Side-chain swaps in a nanobody against a dienelactone hydrolase domain-containing protein

The target was a bacterial dienelactone hydrolase domain-containing protein.

Target sequence: MLAADARIDPTRIAAQGHSRGGSAVLMAAVRAFADPIVGDLALAGVYAAYPWCGQQFLHPHVGGTVVRAIIGDRDEWCSVMAVQAQIRAMALTGADATIRVVPGAHHSFDRHEPVHPEPEARVSPNAPIEFLADDGSMIDPYTGVADPARTDLDQFRTAFRAGFAVVGAHLGGADDQPEVFRADMLDFHARALGR

Starting nanobody, numbered sequentially along the chain: EVQLVESGGGLVQPGGSLRLSCAASGFSIFLATIAWFRQAPGKEREGVSGIVTVLRYTYYADSVKGRFTISSDNAKNTVYLQMNSLRPEDTAVYYCARGPGIKVLDLEPENFPYWGKGTLVTVSS

The predicted pose of the binder on its target:
């Protein structure tokens, strides 16, 4: 993690990520993954924009890190329900973890480019969630056992065989959505850094 | 099917540099730990360097720290090992290995279920 640099005080850093980068910053907050690398050091906050949450955490403890996700209810790339579940699971461990759902917004609604189709996008927002054990191994949904050899390709094959793959999706922003995003983001960073 | 293909080995003079590549297929390196191991003739396979790709966390054996740099390119699904200031004792077959995302901080071979075939690096005058 970038916060492992001895010249950087991670209690003064809030990390942000979009889409798969959102998955990355959420994972960086999880103590099961962070503790082996940086001990008890923790980021002040993580802000996850429309994160992909198809992989969630066996132990979603985030310590003192403040967590916020934001996602549109029309996002076809990432599941609103999966994000709500992941954030709620973190909150139930005692964390300050919140989510904002932006009505009418699609994936990448923070950009000023208008909503447009990506007709060859391959997405599966309604596919079953899989869980990561503390060492990052995927828990096989049929056996219930963590399997270090299981990969994201195996997860995709499971979803495909069950009929969850969809071709085509939309992304972009509309109306004041980019401004809504910016205000929410800046407010979060101010709150997480003690301002 | 998971595959790891190393390239970039060769003969180099002491003090020279080489860049090894590990091209992965059948999984995304983003959600994995990729590590380099090496094995000199008559010796046990030893850990060299690793990267926890999603966190961009890198680690190195003491014998190579400061001389070797591990990096990744998610778009090419490829991990690199930049080897500088090479010494004769760096001569070995270098292997790329894939493990689960976090557990591989101690570079133990049993934590890595997938391996490449290796690429030979020879450091000799």
């Amino acid at each position: 993690m970038l916060a492992a640099d001895a010249r950087i005080d991670p209690t003064r850093i809030a990390a942000q990520g979009h889409s798969r980068g959102g998955s990355a910053v959420l994972m960086a907050a999880v103590r099961a993954f962070a503790d082996p690398i940086v001990g008890d050091l923790a980021l002040a906050g993580v802000y996850a924009a429309y994160p992909w949450c198809g992989q969630q955490f066996l132990h979603p403890h985030v310590g003192g890190t403040v967590v916020r996700a934001i996602i549109g209810d029309r996002d076809e790339w990432c599941s609103v329900m999966a994000v709500q579940a992941q954030i709620r699971a973190m909150a139930l461990t005692g964390a300050d973890a919140t989510i904002r759902v932006v009505p009418g917004a699609h994936h990448s609604f923070d950009r000023h480019e208008p909503v447009h189709p990506e007709p060859e996008a391959r997405v599966s927002p309604n596919a079953p969630i899989e869980f990561l054990a503390d060492d990052g191994s995927m828990i096989d949904p049929y056996t219930g056992v963590a399997d270090p050899a299981r990969t994201d390709l195996d997860q995709f094959r499971t979803a495909f065989r069950a009929g969850f793959a969809v071709v085509g999706a939309h992304l972009g922003g509309a109306d004041d959505q980019p401004e809504v995003f910016r205000a929410d983001m800046l407010d979060f960073h101010a709150r997480a850094l003690g301002r | 099917e998971v595959q790891l293909v190393e390239s970039g080995g060769g003969l180099v003079q002491p003090g020279g540099s080489l860049r090894l590549s590990c091209a992965a297929s059948g999984f995304s390196i983003f959600l994995a730990t990729i590590a380099w191991f090496r094995q000199a003739p008559g010796k046990e396979r030893e850990g060299v360097s690793g990267i926890v790709t999603v966190l961009r966390y890198t680690y190195y054996a003491d014998s190579v720290k400061g001389r070797f740099t591990i990096s990744s390119d998610n778009a090419k699904n490829t991990v690199y090992l930049q080897m500088n200031s090479l010494r004769p004792e760096d001569t070995a077959v270098y292997y790329c290995a894939r493990g689960p995302g976090i557990k591989v901080l101690d570079l133990e071979p049993e934590n890595f279920p997938y391996w490449g075939k290796g690429t030979l690096v020879t450091v000799s005058s």

Every structure and binding effect described here was computed, and none was measured.

1. The first design applied F27Y/F30W/K103N to the starting nanobody, which served as the template. In the binder's CDR1, F27 had rested on target T151 and F30 on target R20 and A24, while K103 in CDR3 had grazed target D135. The predicted verdict was greatly reduced binding. The variant could not be placed reliably on the target. Both aromatic swaps added bulk and a polar group, which a close-fitting CDR1 may not have accommodated, but no single swap could be blamed.

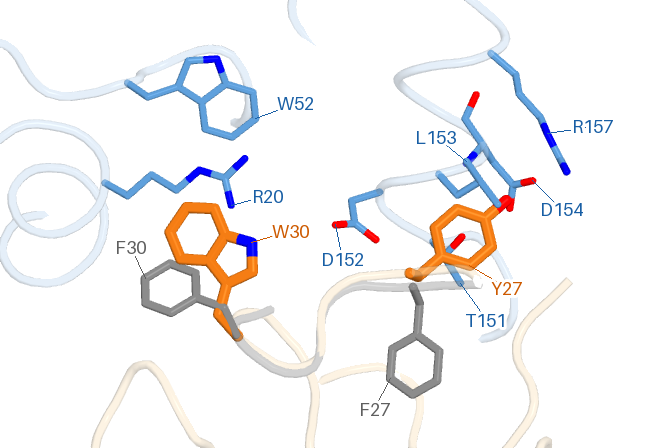
F30W and F27Y laid onto the template's pose near target R20, T151 and D152, with old side chains gray, new ones orange and target residues blue. Here and below, any dashes link polar atoms that lie close in one sampled model; some don't hold up in repeat predictions, and the text doesn't count them.

2. In F30M/L105R/E108P, the binder gave up the ring that lay on target R20 and A24, a leucine that met target P36 and I37, and a glutamate with no steady partner. For binding, the combination was predicted to be detrimental. M30 only brushed the ring's former partners, although R105 hydrogen-bonded to the backbone of target P36 and binder V52 reached target I37. A flexible methionine may have covered this helical surface less well than a flat ring.

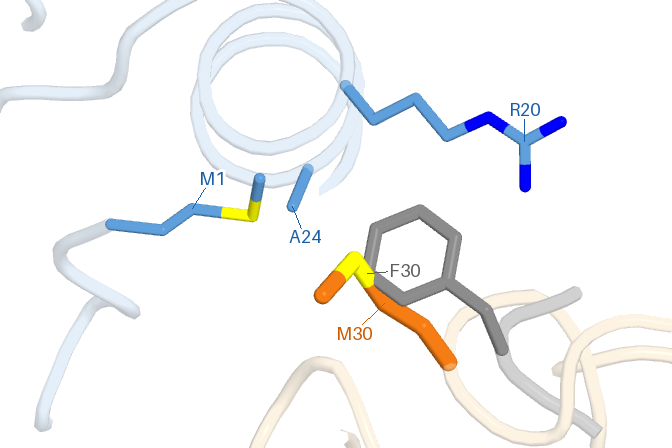
F30M beside target M1, R20 and A24.

3. The swaps F27W/Y57R/R98M involved all three binder loops. F27 had touched target T151, Y57 had leaned on target I37, and R98 had hydrogen-bonded to the backbone of target P148. Binding was expected to deteriorate. No dependable model of the complex emerged. Putting a charge beside the nonpolar target I37 was one plausible cost, and removing the hydrogen-bond donor at binder position 98 was another.

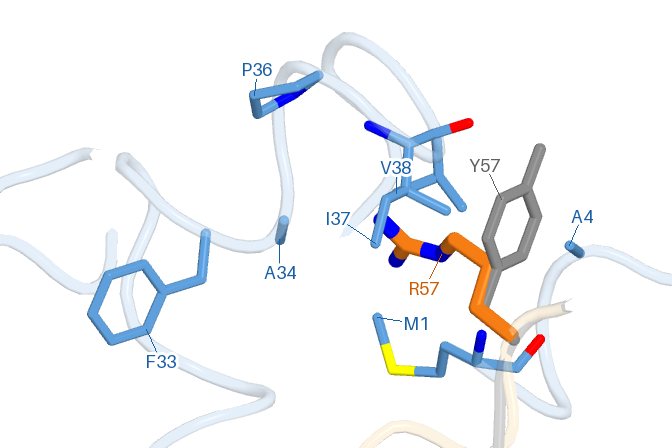
Y57R laid onto the template's pose near target P36, I37 and V38.

4. The single swap I102L altered a CDR3 residue that had sat against target F33 and D135 and shared a backbone-to-backbone hydrogen bond with the latter. The variant was predicted to bind far more weakly than the template. Its position on the target was uncertain. Leucine matches isoleucine in size and differs in where it branches, so this site appeared to be sensitive to shape.

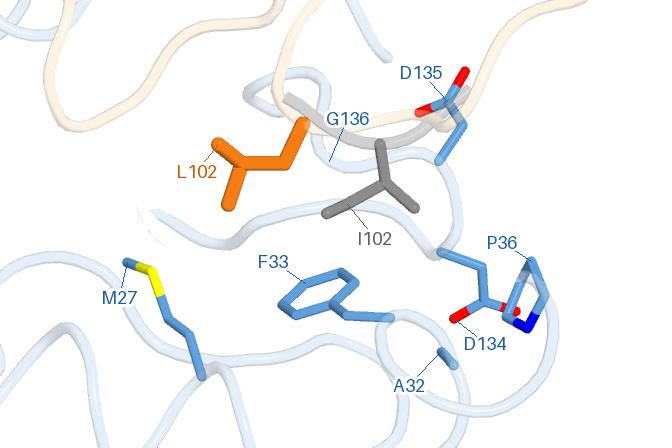
I102L among target M27, F33, D135 and G136.

5. The design L55F/P100H/P113Y put aromatic rings in place of binder L55, which had contacted target A28, and two CDR3 prolines. P100 had lain against target S137 and P148, and P113 against target P148 and A149. The result was a large loss of predicted affinity. With no credible bound arrangement to inspect, the cause remained open. Removing the prolines may have loosened CDR3, and the larger rings may have lacked room.

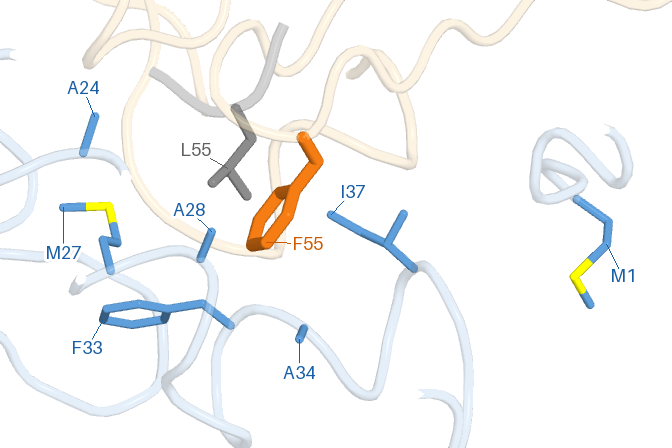
L55F near target M27, A28, A34 and I37.

6. With L55W/P100N/L105Y, the binder changed at L55, beside target A28, at P100, beside target S137 and P148, and at L105, beside target P36 and I37. The computed assessment was a heavy loss of binding. New contacts could not be assigned. Tryptophan may have been too large to lie against the target helix at A28, although the other swaps could equally have contributed.

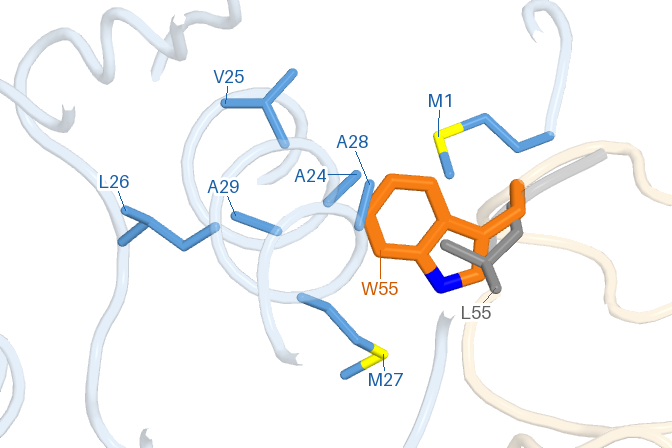
L55W laid onto the template's pose near target A24, M27 and A28.

7. The swap I102F exchanged the binder isoleucine that had touched target F33 and D135 for an aromatic residue. The verdict was improved predicted binding, and this design became the template. F102 kept the contact with target F33 and reached target M27, L132 and G136, although the packing and backbone hydrogen bond with target D135 were absent from this model. The broad ring probably fitted this largely nonpolar patch better than either isoleucine or leucine.

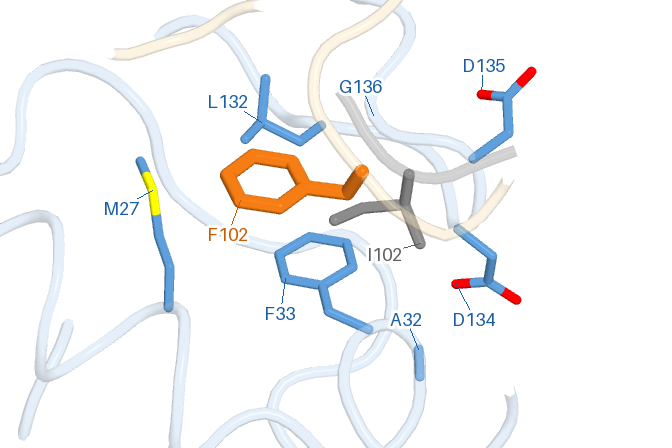
I102F among target M27, F33, L132 and G136.

8. The design F27R/L55Y/F102L replaced binder F27, which had met target T151, binder L55, which had met target A28, and the ring lying among target M27, F33, L132 and G136. As far as modelled binding went, it was severely detrimental. No trustworthy pose was found. Leucine at binder position 102 had already fared badly alone, making it a likely contributor.

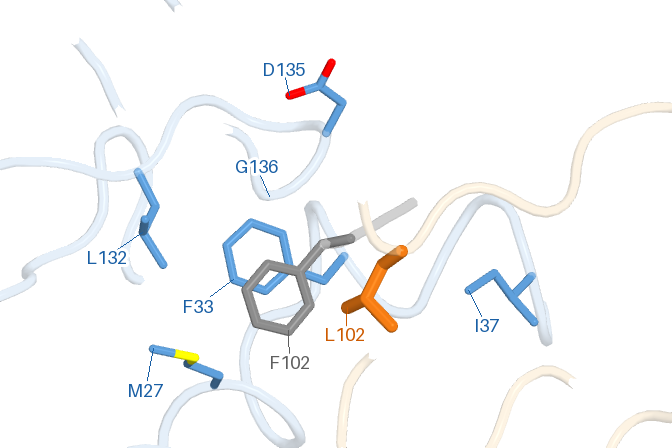
F102L near target M27, F33, L132 and G136.

9. The swap G99A added a methyl group to a CDR3 glycine that had made no lasting contact with the target. Predicted binding persisted essentially unchanged, and the template was kept. A99 likewise found no steady partner, which suggested that the loop could accept a small side chain here with little consequence for the interface.

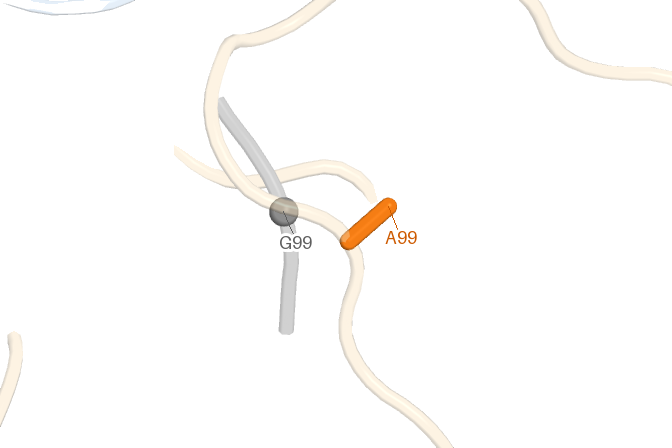
G99A, with no target residue close enough to be drawn.

10. In F30H/L31I/Y114D, binder F30 had covered target R20 and A24, binder L31 had touched target M27, and binder Y114 had rested on target A149 while hydrogen-bonding to its backbone. The variant was expected to show much weaker binding than the template. The complex was too uncertain to interpret. Histidine and aspartate are more polar than the residues they replaced and may have been poor partners for the target's alanines.

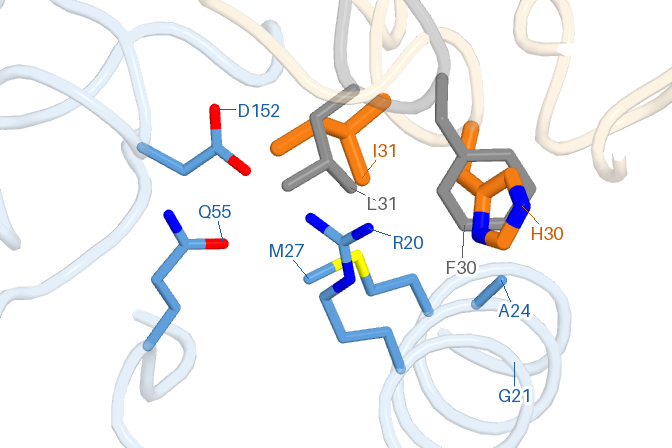
F30H and L31I near target R20, A24, M27 and Q55.

11. The swaps F27I/V54F/Y57I removed binder rings from target T151 and I37 and introduced one at V54, a CDR2 residue that had lain against target A24 and M27 in the starting complex. Predicted affinity fell sharply. The variant had no well-defined placement. All the new side chains were hydrophobic, so the likelier problem was bulk added or removed at unsuitable places.

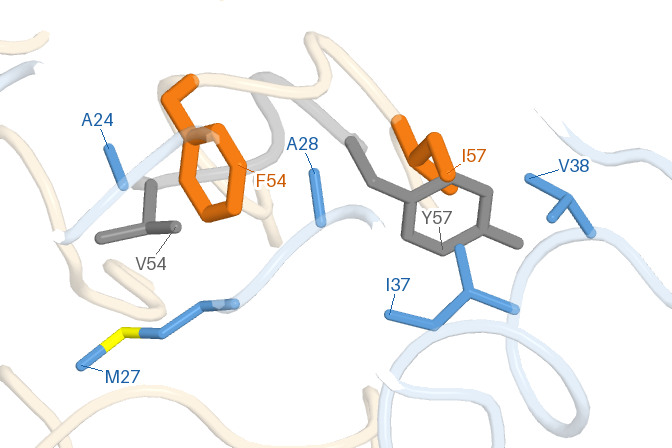
V54F and Y57I beside target A24, M27, A28, I37 and V38.

12. The design F27V/S28G/F102W shortened binder F27, next to target T151, and removed the side chain of binder S28, whose backbone had hydrogen-bonded to target D152. It also enlarged the ring facing target M27, F33, L132 and G136. The calculation returned a large loss of binding. No reliable contacts could be read. Tryptophan may have overfilled its site, or the trimmed CDR1 may have become too flexible.

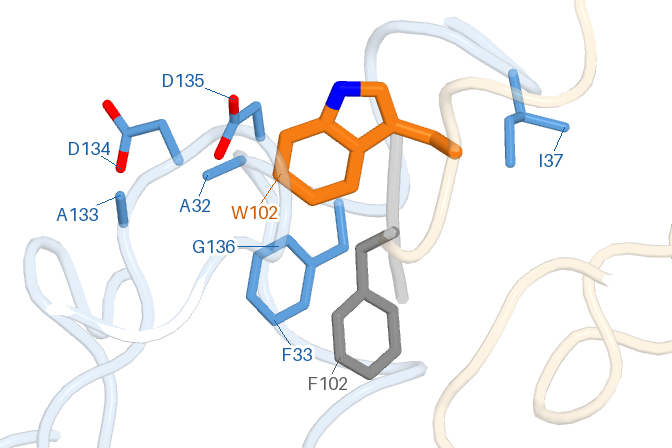
F102W near target F33, I37, D135 and G136.

13. In G26F/P100N/G101L, binder G26 had only skimmed target T151 and L153, and binder G101 target D135 and G136. Binder P100 had pressed on target G136, S137 and P148. The computed verdict was reduced binding. Yet F26 now lay on target L153, L101 met target G136, and N100 hydrogen-bonded to target S137 while staying against P148. These contacts did not explain the loss. Glycine and proline strongly influence backbone shape, so the cost may have lain in loop conformation.

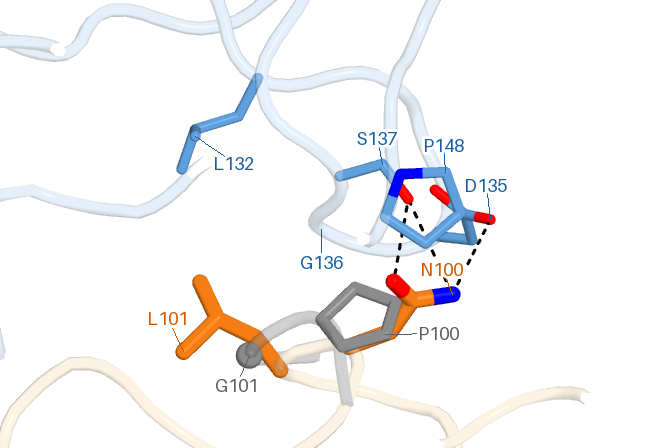
P100N and G101L beside target G136, S137 and P148.

14. The design L31M/G99A/D106S changed the CDR1 leucine that had touched target M27, along with two CDR3 residues lacking steady target contacts. It was predicted to be beneficial for binding and became the template. M31 retained target M27 and extended to target Q55 and L132. Elsewhere, binder F30 picked up target M27, binder V52 target I37, and binder L55 target A34, while A99 and S106 remained without regular partners. The reach of an unbranched methionine offered a plausible explanation, but L31M was never tested alone, and an indirect effect of the CDR3 swaps remained possible.

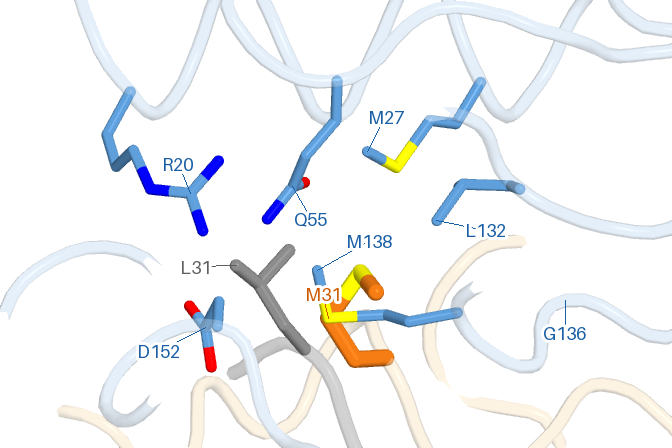
L31M among target M27, Q55, L132 and M138.

15. The swaps F30S/Y57E/T58L removed the binder ring spanning target R20, A24 and M27 and the one lying on target I37 and V38. Binder T58 had made no persistent contact. Binding was predicted to deteriorate greatly. No convincing complex was obtained. Serine was probably too small to stand in for phenylalanine, and glutamate would have brought a charge to an aliphatic surface.

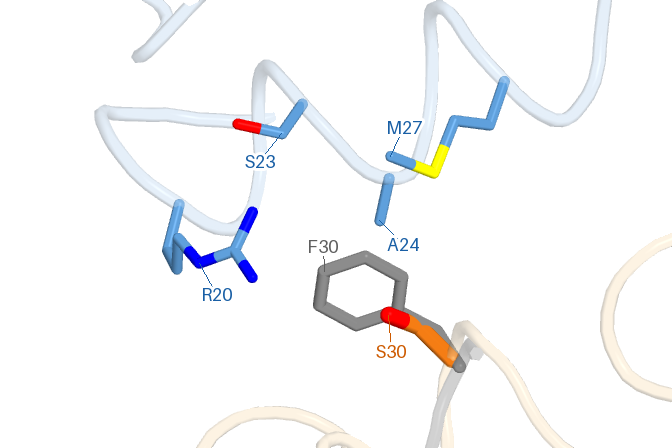
F30S laid onto the template's pose near target R20, S23, A24 and M27.

16. The lone swap F102L replaced a binder ring that, in this template, had contacted target F33, D135 and G136, with a backbone hydrogen bond to D135. Far weaker binding than the template's was predicted. L102 preserved that bond and touched target M27 and G136, but no longer packed against F33 or D135. Binder L55 gained target M27, whereas binder F30, M31 and V52 lost target M27, L132 and I37, respectively. The ring's fit against target F33 thus seemed to help seat the other loops.

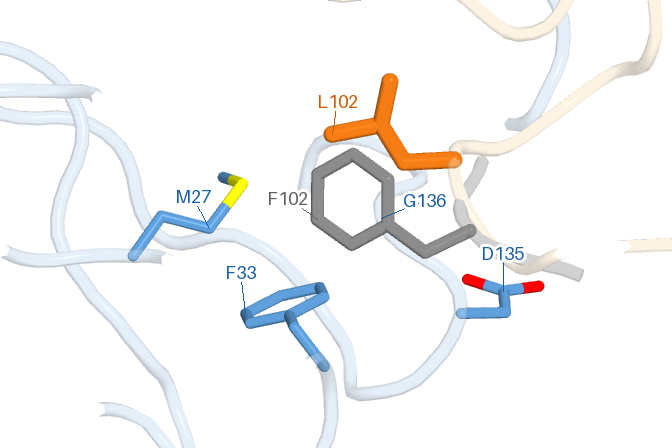
F102L beside target M27, F33, D135 and G136.

17. In F30L/L55I/Y114F, binder F30 had rested on target R20, A24 and M27, binder L55 had met target A28, A34 and I37, and binder Y114 had only grazed target A149. The design brought a steep drop in predicted affinity. Its binding geometry could not be established. Although each swap was chemically mild, losing a ring and moving a branch point may together have spoiled the fit to the target's helices.

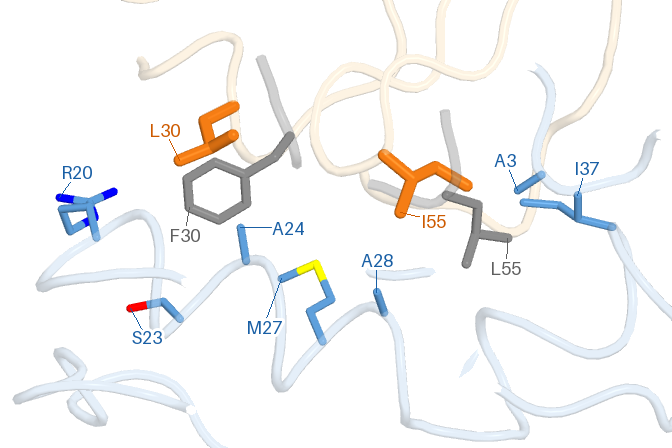
L55I and F30L near target R20, A24, M27, A28 and I37.

18. The swap F30L, made alone, removed the binder ring from target R20, A24 and M27. The computed assessment was a loss of binding, and the template stood. L30 reached only target A24, and binder S28 lost a hydrogen bond to target D152. Leucine apparently could not span the same surface. The loss was milder than in design 17, suggesting that L55I, Y114F or both had added to the cost there.

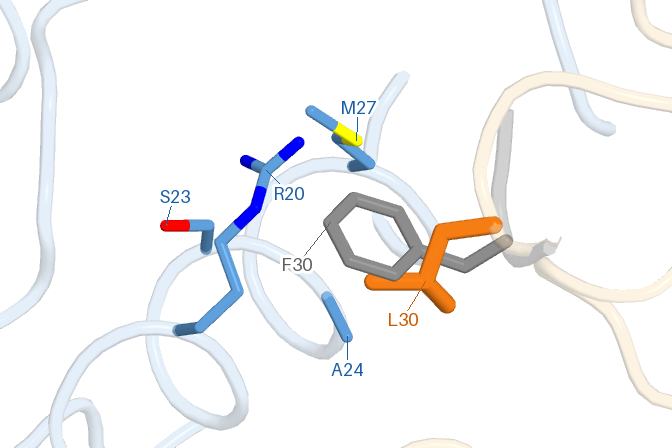
F30L beside target R20, S23, A24 and M27.

The best design overall was design 14, which carried L31M/G99A/I102F/D106S relative to the start. It was predicted to bind far better than the starting nanobody, and its interface was modelled with moderate confidence.

Final sequence: EVQLVESGGGLVQPGGSLRLSCAASGFSIFMATIAWFRQAPGKEREGVSGIVTVLRYTYYADSVKGRFTISSDNAKNTVYLQMNSLRPEDTAVYYCARAPGFKVLSLEPENFPYWGKGTLVTVSS

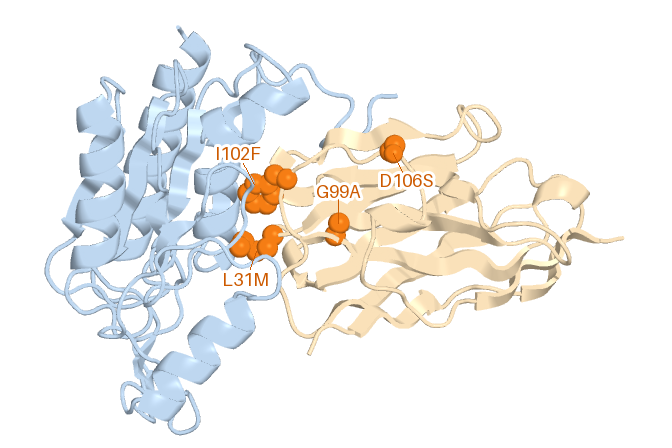
The final complex, with the target pale blue, the binder pale orange and the side chains changed by L31M/G99A/I102F/D106S as orange spheres.

For this target, the predictions favored nonpolar side chains of particular shapes, most clearly at binder positions 102 and 30. Phenylalanine at 102, against target F33, D135 and G136, surpassed isoleucine and far surpassed leucine. Phenylalanine at 30 spanned target R20, A24 and M27, and every design that replaced it fared worse. On less direct evidence, the predictions also favored methionine at 31, reaching target M27, Q55 and L132.

Around these residues, the favored binder kept V52, V54, L55 and Y57 against the nonpolar surface of target M27, A28, A34, I37 and V38. It also kept G26, F27 and S28 along target T151 and D152, where they supplied packing and hydrogen bonds, and P100 on target P148. Alanine at 99 and serine at 106 were tolerated away from the contact surface. The predictions argued against leucine at 30 or 102. They also disfavored designs with rings at 54 or 55, charges at 57, tryptophan at 30 or 102, or replacements for binder F27 or P100, although those swaps were seen only in combination with others.